Engineer: The target is a DUF2442 domain-containing protein from Thiomonas: MATFEQSIQSALQRGNALDLIQPRAVAVHVDGGKQRLVLDLENGAEIAIPFALLPASIEKADPTQRANVLVEGAGHDLYWPDLDEGLYIPDLCAKATFGELAVAA

The starting design is a 77-residue minibinder: SEEEIFYELRKIARREVRKIKKKGIKLTIKQVIQLVKDIVEEYEEKKGEEVSEEKILVFLEEGGSPLHELFKEAKKQ

Predicted complex (target, then binder):
Amino acid sequence: MATFEQSIQSALQRGNALDLIQPRAVAVHVDGGKQRLVLDLENGAEIAIPFALLPASIEKADPTQRANVLVEGAGHDLYWPDLDEGLYIPDLCAKATFGELAVAA
Amino acid sequence: SEEEIFYELRKIARREVRKIKKKGIKLTIKQVIQLVKDIVEEYEEKKGEEVSEEKILVFLEEGGSPLHELFKEAKKQ
């Protein structure tokens, strides 16, 4: 029977393993003219995501601040330092391709 | 909702991991586990609601990407 602390450690270990099979971005930029976030994925794919599909905190942000975005978390996270906002790339890709096209609140 | 809980937990986690990285601190596995508890405690105090252990574990596996690298480093000791 696992303690809560042992369960935390096991969950983080499974997270490390999951990271090996999740999509990773190698680059990101904003195409302000088309109002899209553009991800360059490790496998060579490029995904362009309209700002309307991003959370309002990012979609409605100052255009200069919104354009200042970084890839972090070994390619699994996006971070906007001027906004202190972040997105998990596997979730974003899944929403953009398989399911919900509505912008999250 | 579960999505909102994970969003807020990830926000707290990202902030704390960034502080740790700025200070150049290397955490042990035990310290990473304590950090998880501290993150959850902050969320619960801020929102006035508890997060079940089951949800915490799901978050750590799927939505805790900033913690994943910190844990990976801690395992190297």

Where do they meet?

Analyst: Binder helices 2 to 4 cover a target helix running from Phe4 to Asp19. Helix 1 and part of helix 4 face target strands bearing Glu72, Asp77, Tyr79, Asp84, Glu85 and Tyr88. All structures and outcomes here are computed, not measured. Each variant is built on the best design so far, the incumbent, and compared with it.

Engineer: Binder Phe71, in helix 4, packs against target Gln9, Leu12 and Gln13. Is F71Y bad news for binding?

Analyst: Neither good nor bad, by prediction. Tyrosine keeps that packing and hydrogen-bonds to target Gln9, apparently to little benefit. The starting design stays.

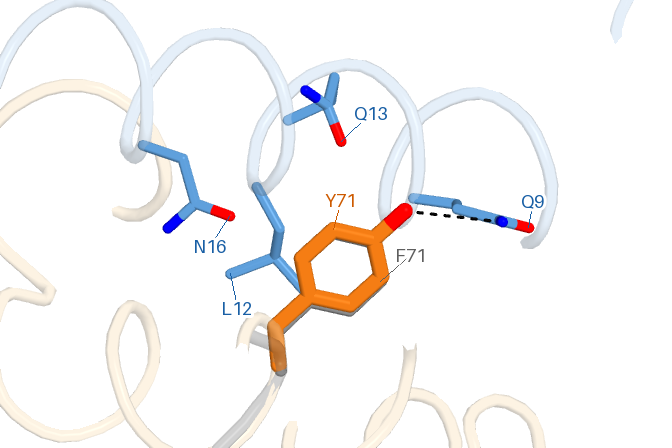
F71Y beside target Gln9, Leu12, Gln13 and Asn16, with the old side chain gray, the new one orange and target residues blue. Throughout, dashed lines are the polar contacts of just the one model drawn; the text counts only contacts that most of the models share.

Engineer: Binder Ile29, in helix 2, rests on target Gln9. Which way does I29V push binding?

Analyst: Predicted binding stays put, and so does the incumbent. Valine still reaches target Gln9, so the extra carbon seems dispensable.

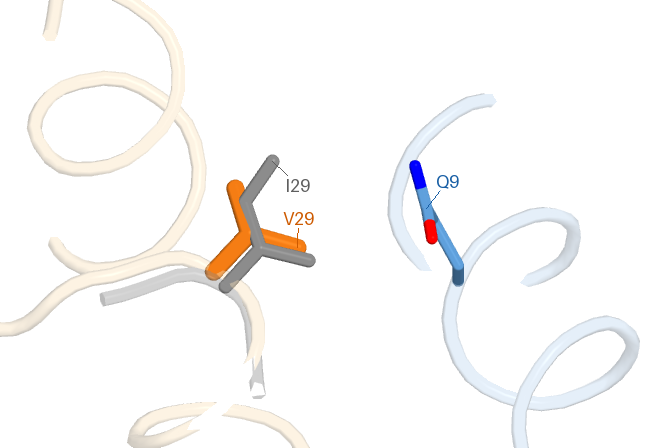
I29V beside target Gln9.

Engineer: Binder Pro66, in helix 4, grazes target Asp77. Rate I29V/P66Y/F71Y as positive, negative or null for affinity.

Analyst: Positive in the prediction, making this the incumbent. Tyr66 packs against target Glu72 and Asp77 and hydrogen-bonds to Glu72, while binder Arg14 gains a salt bridge to target Asp84. The other two substitutions tied individually, which points to Tyr66, though it is not tested alone.

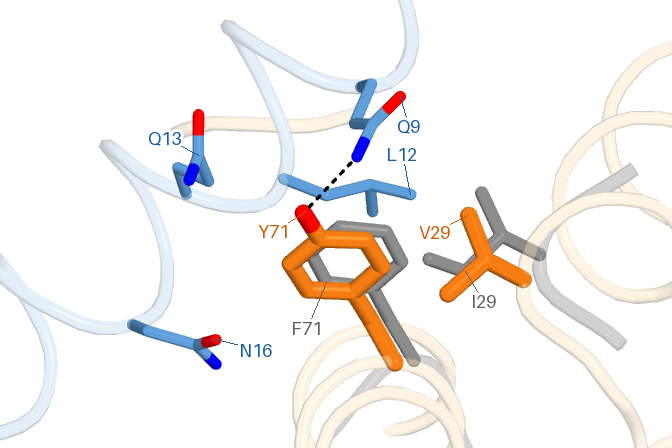
F71Y and I29V with target Gln9, Leu12, Gln13 and Asn16.

Engineer: Binder His68, in helix 4, lies against target Gly15 and hydrogen-bonds to Asp19 and, through backbone, Asn16. Does H68R compromise recognition?

Analyst: Yes, predicted recognition suffers. Arginine keeps the backbone bond and forms a salt bridge with target Asp19, so the contacts don't explain the loss. Compact histidine may simply fit better.

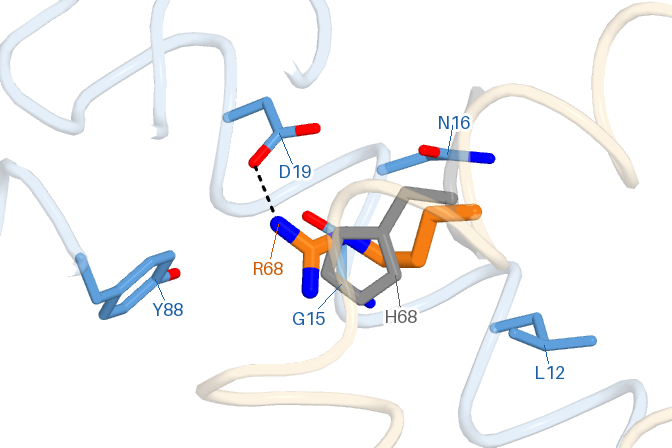
H68R with target Leu12, Gly15, Asn16 and Asp19.

Engineer: Binder Glu2 and Lys47 have no steady target contact, while Tyr66 engages target Glu72 and Asp77. True or false: E2I/K47T/Y66L would outperform the incumbent.

Analyst: False, it is expected to underperform. Leu66 keeps only target Asp77, and binder Arg14 loses target Asp84. With the other two still away from the interface, the missing tyrosine is the likeliest cause.

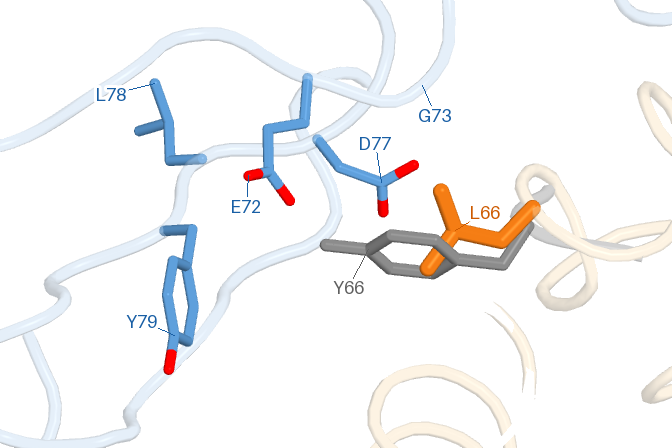
Y66L with target Glu72, Asp77 and Tyr79.

Engineer: Binder Arg10, in helix 1, packs against target Tyr88. Is R10V bad news?

Analyst: Yes, bad news for predicted binding. Valine makes no steady contact, and binder Tyr7 trades its hydrogen bond with target Glu85 for one with Asp91. A short, uncharged side chain probably offers this acidic surface little.

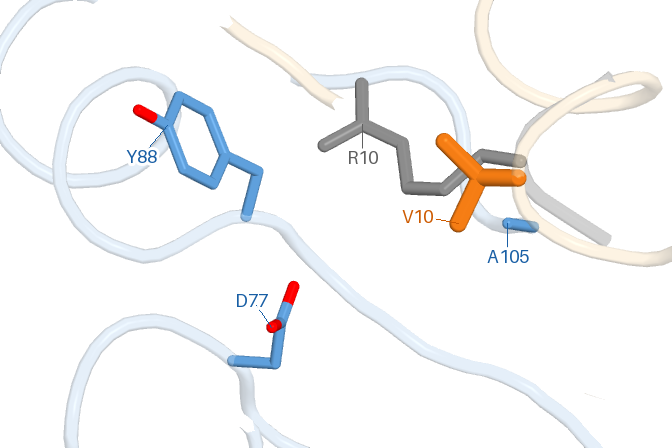
R10V with target Asp77 and Tyr88.

Engineer: From that same arginine on target Tyr88, which way does R10K push binding?

Analyst: Upward, as modelled, and it becomes the incumbent. Lysine leaves target Tyr88 for a salt bridge with Asp77. Arginine is positive too, so placement of the charge seems to matter.

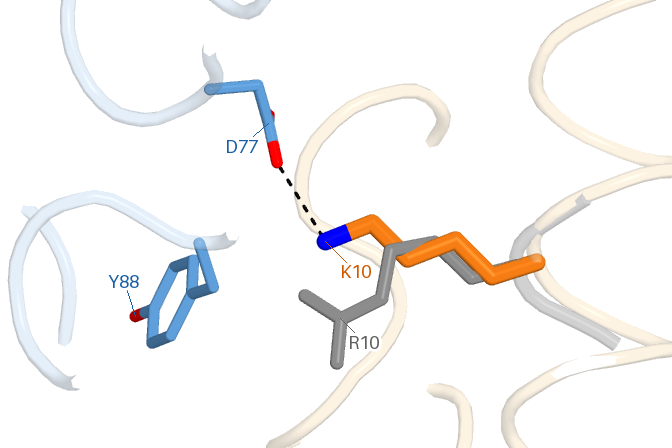
R10K with target Asp77 and Tyr88.

Engineer: Binder Arg14, in helix 1, lies on target Tyr79 and bonds to Asp84. Binder Glu53, in helix 3, touches target Phe4, and binder Leu67 brushes target Leu12. How does R14T/E53W/L67M rate?

Analyst: Strongly negative for predicted affinity. Trp53 adds target Thr3, and Met67 remains marginal. Thr14 keeps target Tyr79 but loses the salt bridge and backbone hydrogen bond to Asp84, a plausible cause that is not isolated.

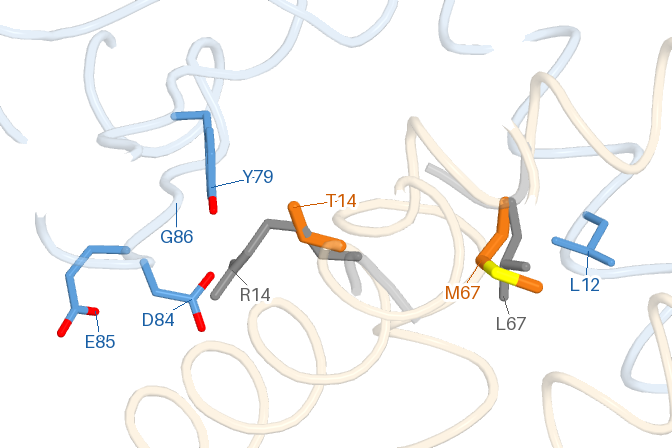
R14T and L67M with target Leu12, Tyr79 and Asp84.

Engineer: Does E53A, trimming the binder glutamate on target Phe4, compromise recognition?

Analyst: No, predicted recognition is unaffected. Alanine still touches target Phe4, suggesting the carboxylate adds little. The incumbent keeps Glu53.

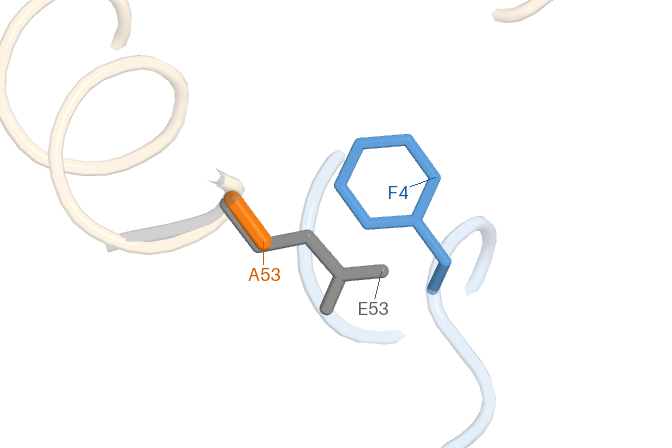
E53A beside target Phe4.

Engineer: In binder helix 2, Ile33 covers target Glu5, Ile8 and Gln9, and Lys37 pairs with Glu5. Binder Glu62 skims target Leu18 and Tyr88. True or false: I33H/K37R/E62L would beat the incumbent.

Analyst: False, a tie is predicted, so nothing carries forward. His33 keeps the packing and hydrogen-bonds to target Glu5, Arg37 preserves the salt bridge, and Leu62 stays peripheral. The replacements seem to do much the same jobs.

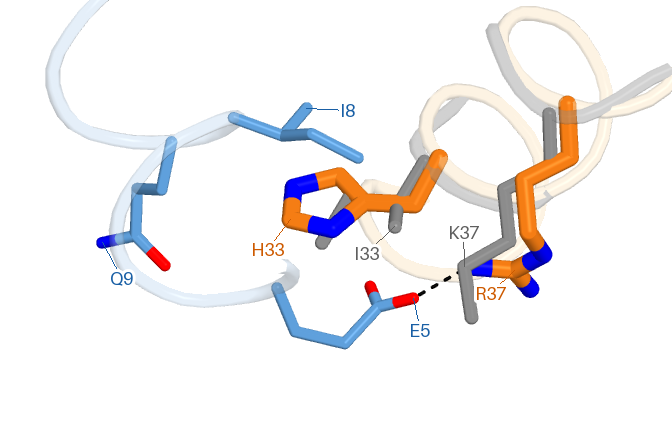
I33H and K37R with target Glu5, Ile8 and Gln9.

Engineer: In binder helix 3, Glu53 meets target Phe4, Leu57 covers target Ser7, Ile8 and Ala11, and Glu61 pairs with target Arg14. Is E53W/L57E/E61D bad news?

Analyst: Yes, computed binding weakens. Trp53 spreads over target Phe4, Ser7 and Ile8, and both new acids pair with target Arg14. But Leu57's packing is gone and binder Leu60 slips off target Leu12, so charge pairs may be poor compensation for hydrophobic contact.

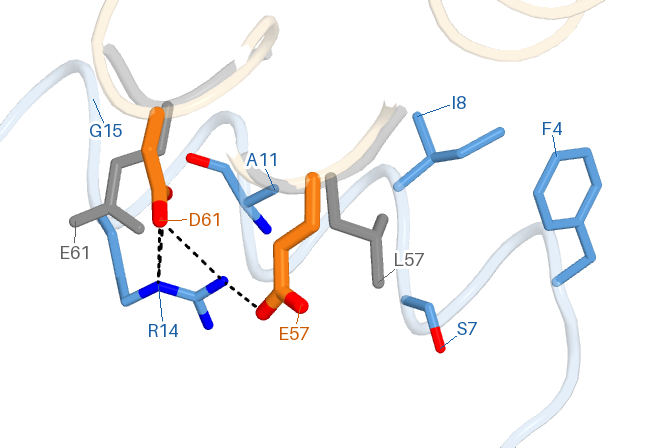
E61D and L57E with target Ser7, Ile8, Ala11 and Arg14.

Engineer: Besides binder Glu61 on target Arg14 and the peripheral Glu62, there is binder Glu69, touching target Gly73 and Ala74 near the like-charged Asp19. Where does E61K/E62L/E69N push binding?

Analyst: Sharply downward, in the prediction. Lys61 sets a positive charge against target Arg14, Leu62 barely engages, and Asn69 leaves the target loop. Turning attraction into repulsion probably hurts, though the substitutions are not separated.

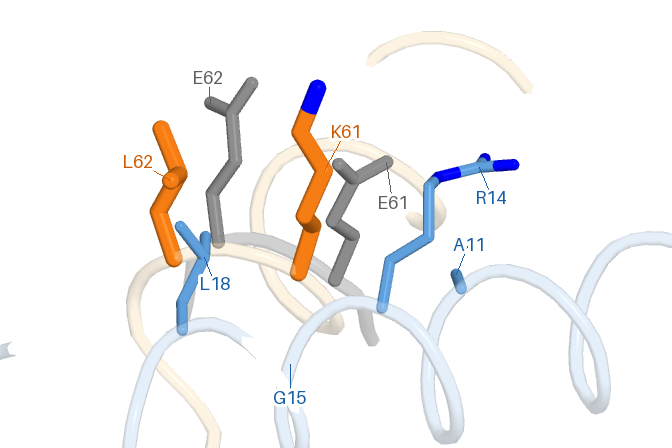
E61K and E62L with target Ala11, Arg14 and Leu18.

Engineer: Binder Arg14 holds target Tyr79 and Asp84, Leu67 grazes target Leu12, and Glu69 touches the target loop. Rate R14V/L67V/E69Q.

Analyst: Strongly negative, by prediction. Val67 packs on target Leu12 and Gln69 hydrogen-bonds to the Gly73 backbone. However, Val14 keeps only target Tyr79, and binder Lys10 and Ser65 both release target Asp77. Losing these polar links likely outweighs the gains.

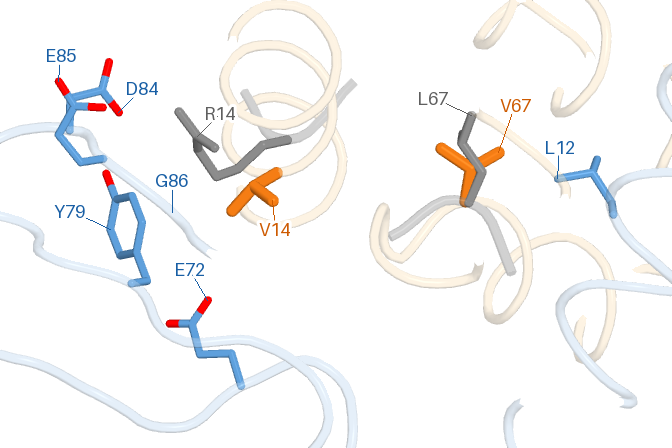
R14V and L67V with target Leu12, Tyr79 and Asp84.

Engineer: Take binder Arg14 and Leu67 with those same contacts, plus Glu53 on target Phe4. Does R14E/E53M/L67F compromise recognition?

Analyst: Yes, severely, as modelled. Met53 and Phe67 pack on target Phe4 and Leu12 respectively, but Glu14 loses target Asp84 and only skims Tyr79 and Glu85. An acid probably suits this acidic patch poorly. Every variant so far lacking binder Arg14 falls steeply, though always with other substitutions.

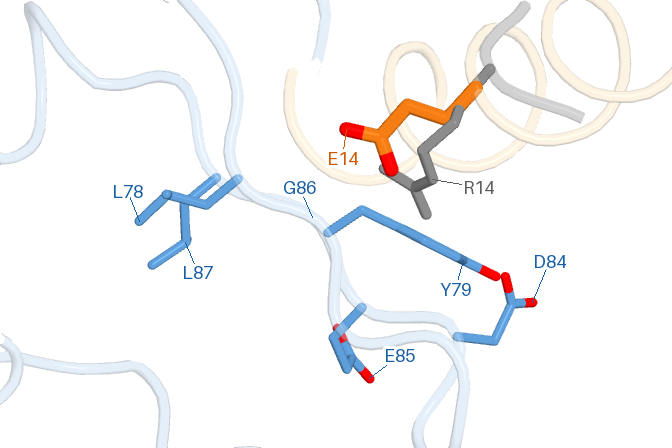
R14E with target Tyr79, Asp84, Glu85 and Gly86.

Engineer: Binder Arg18, in helix 1, pairs with target Glu72 and lies on Tyr79. Binder Lys37 pairs with target Glu5, and Leu60 covers target Ile8, Ala11 and Leu12. True or false: R18M/K37E/L60I would outperform the incumbent.

Analyst: False, it is predicted to fall far short. Ile60 keeps the packing, but Met18 merely touches target Glu72, Glu37 faces the like charge of target Glu5, and binder Arg14 loses target Asp84. The broken salt bridges are the likely cost.

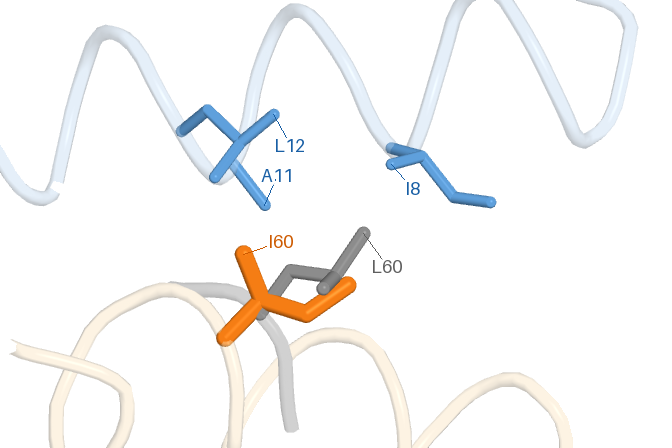
L60I with target Ile8, Ala11 and Leu12.

Engineer: Binder Tyr71 now packs on target Gln9, Leu12 and Gln13. Is the reversion Y71F bad news?

Analyst: Neither good nor bad for predicted binding. Phenylalanine covers the same residues, again suggesting the hydroxyl is optional. The incumbent keeps tyrosine.

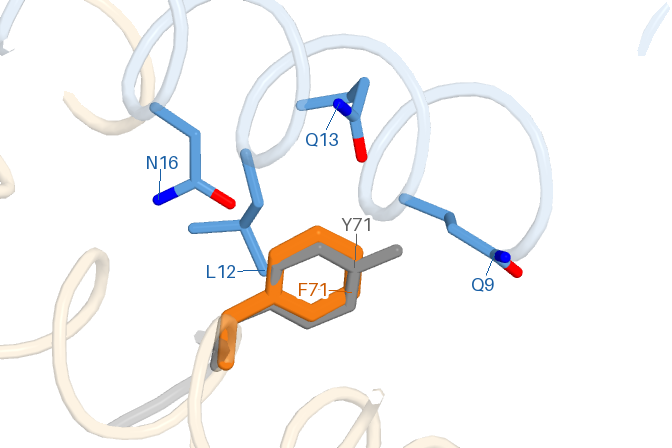
Y71F with target Gln9, Leu12 and Gln13.

Engineer: Binder Arg18 and Tyr66 both bond to target Glu72, and Leu60 sits on target Ile8, Ala11 and Leu12. Which way does R18V/L60M/Y66H push binding?

Analyst: Far downward, by prediction. His66 hydrogen-bonds to target Glu72 and Asp77, but Val18 loses steady contact and Met60 retains only target Leu12. Both faces of the site lose contacts, and either loss could be responsible.

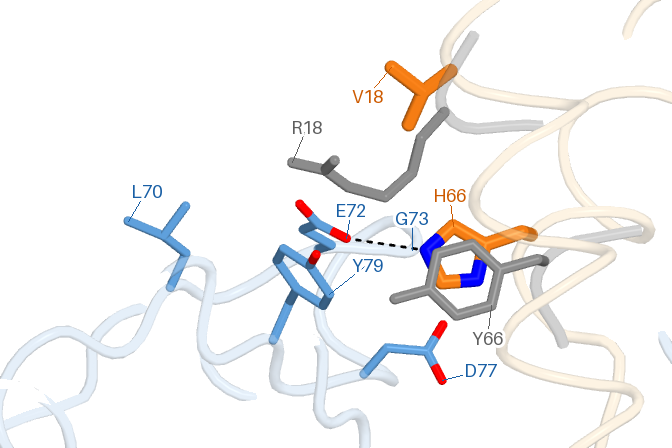
Y66H and R18V with target Glu72, Asp77 and Tyr79.

Engineer: Binder Tyr7 hydrogen-bonds to target Glu85, His68 to target Asn16 and Asp19, and Lys75 brushes target Gln13 and Asn16. Rate Y7E/H68F/K75L.

Analyst: Strongly negative for expected affinity. Glu7 only grazes target Gly86, Leu75 has no steady contact, and Phe68 packs along the target helix without histidine's hydrogen bonds. Binder Lys10 and Ser65 also release target Asp77. Added packing seems unable to replace the polar contacts.

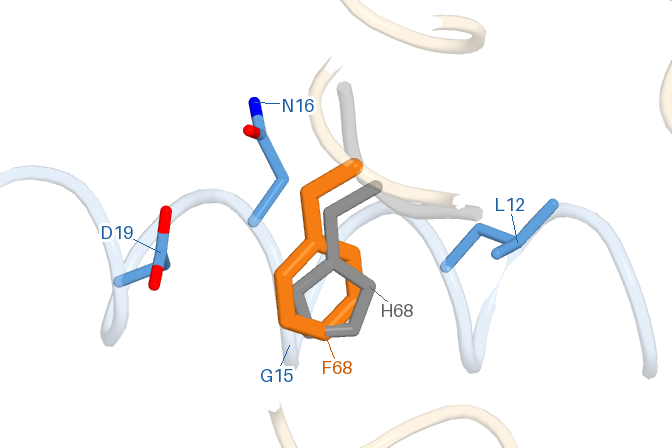
H68F with target Leu12, Gly15, Asn16 and Asp19.

Engineer: Which design comes out best?

Analyst: The one carrying R10K/I29V/P66Y/F71Y, with a confidently modelled interface and far better predicted binding than the start: SEEEIFYELKKIARREVRKIKKKGIKLTVKQVIQLVKDIVEEYEEKKGEEVSEEKILVFLEEGGSYLHELYKEAKKQ

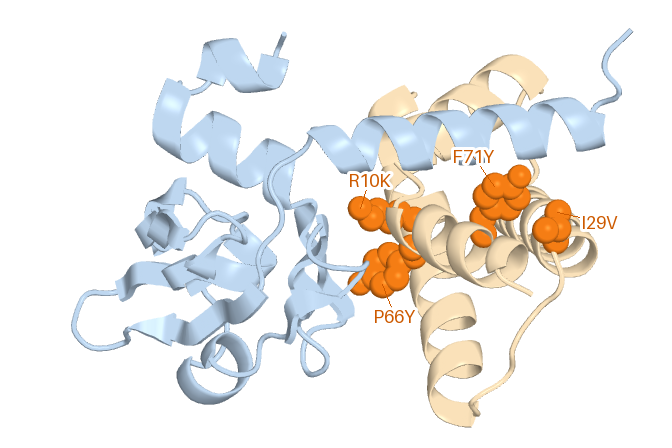
The final complex, target pale blue and binder pale orange, with side chains that differ from the start as orange spheres.

Engineer: What does this target want from a binder?

Analyst: Along the target's acidic strands, the predictions favor binder Lys10 against Asp77, Arg14 against Asp84 and Arg18 against Glu72. They also favor binder Tyr66 across target Glu72 and Asp77, with Tyr7 hydrogen-bonding to target Glu85.

On the target helix, they favor hydrophobic binder Leu57 and Leu60 around Ile8, Ala11 and Leu12. Around these sit a positive residue at binder position 37 for target Glu5, an acid at 61 for target Arg14, and His68 for target Asn16 and Asp19. Binder positions 29, 33, 53 and 62 tolerate the changes seen in the tied variants, and 71 takes either phenylalanine or tyrosine.

The predictions argue against shortening helix 1's basic side chains to neutral ones, facing target charges with like charges, and trading leucine packing for an acid. Only Lys10 and His68 among the favored residues are supported by single substitutions; the case for the rest comes from combined variants and modelled contacts.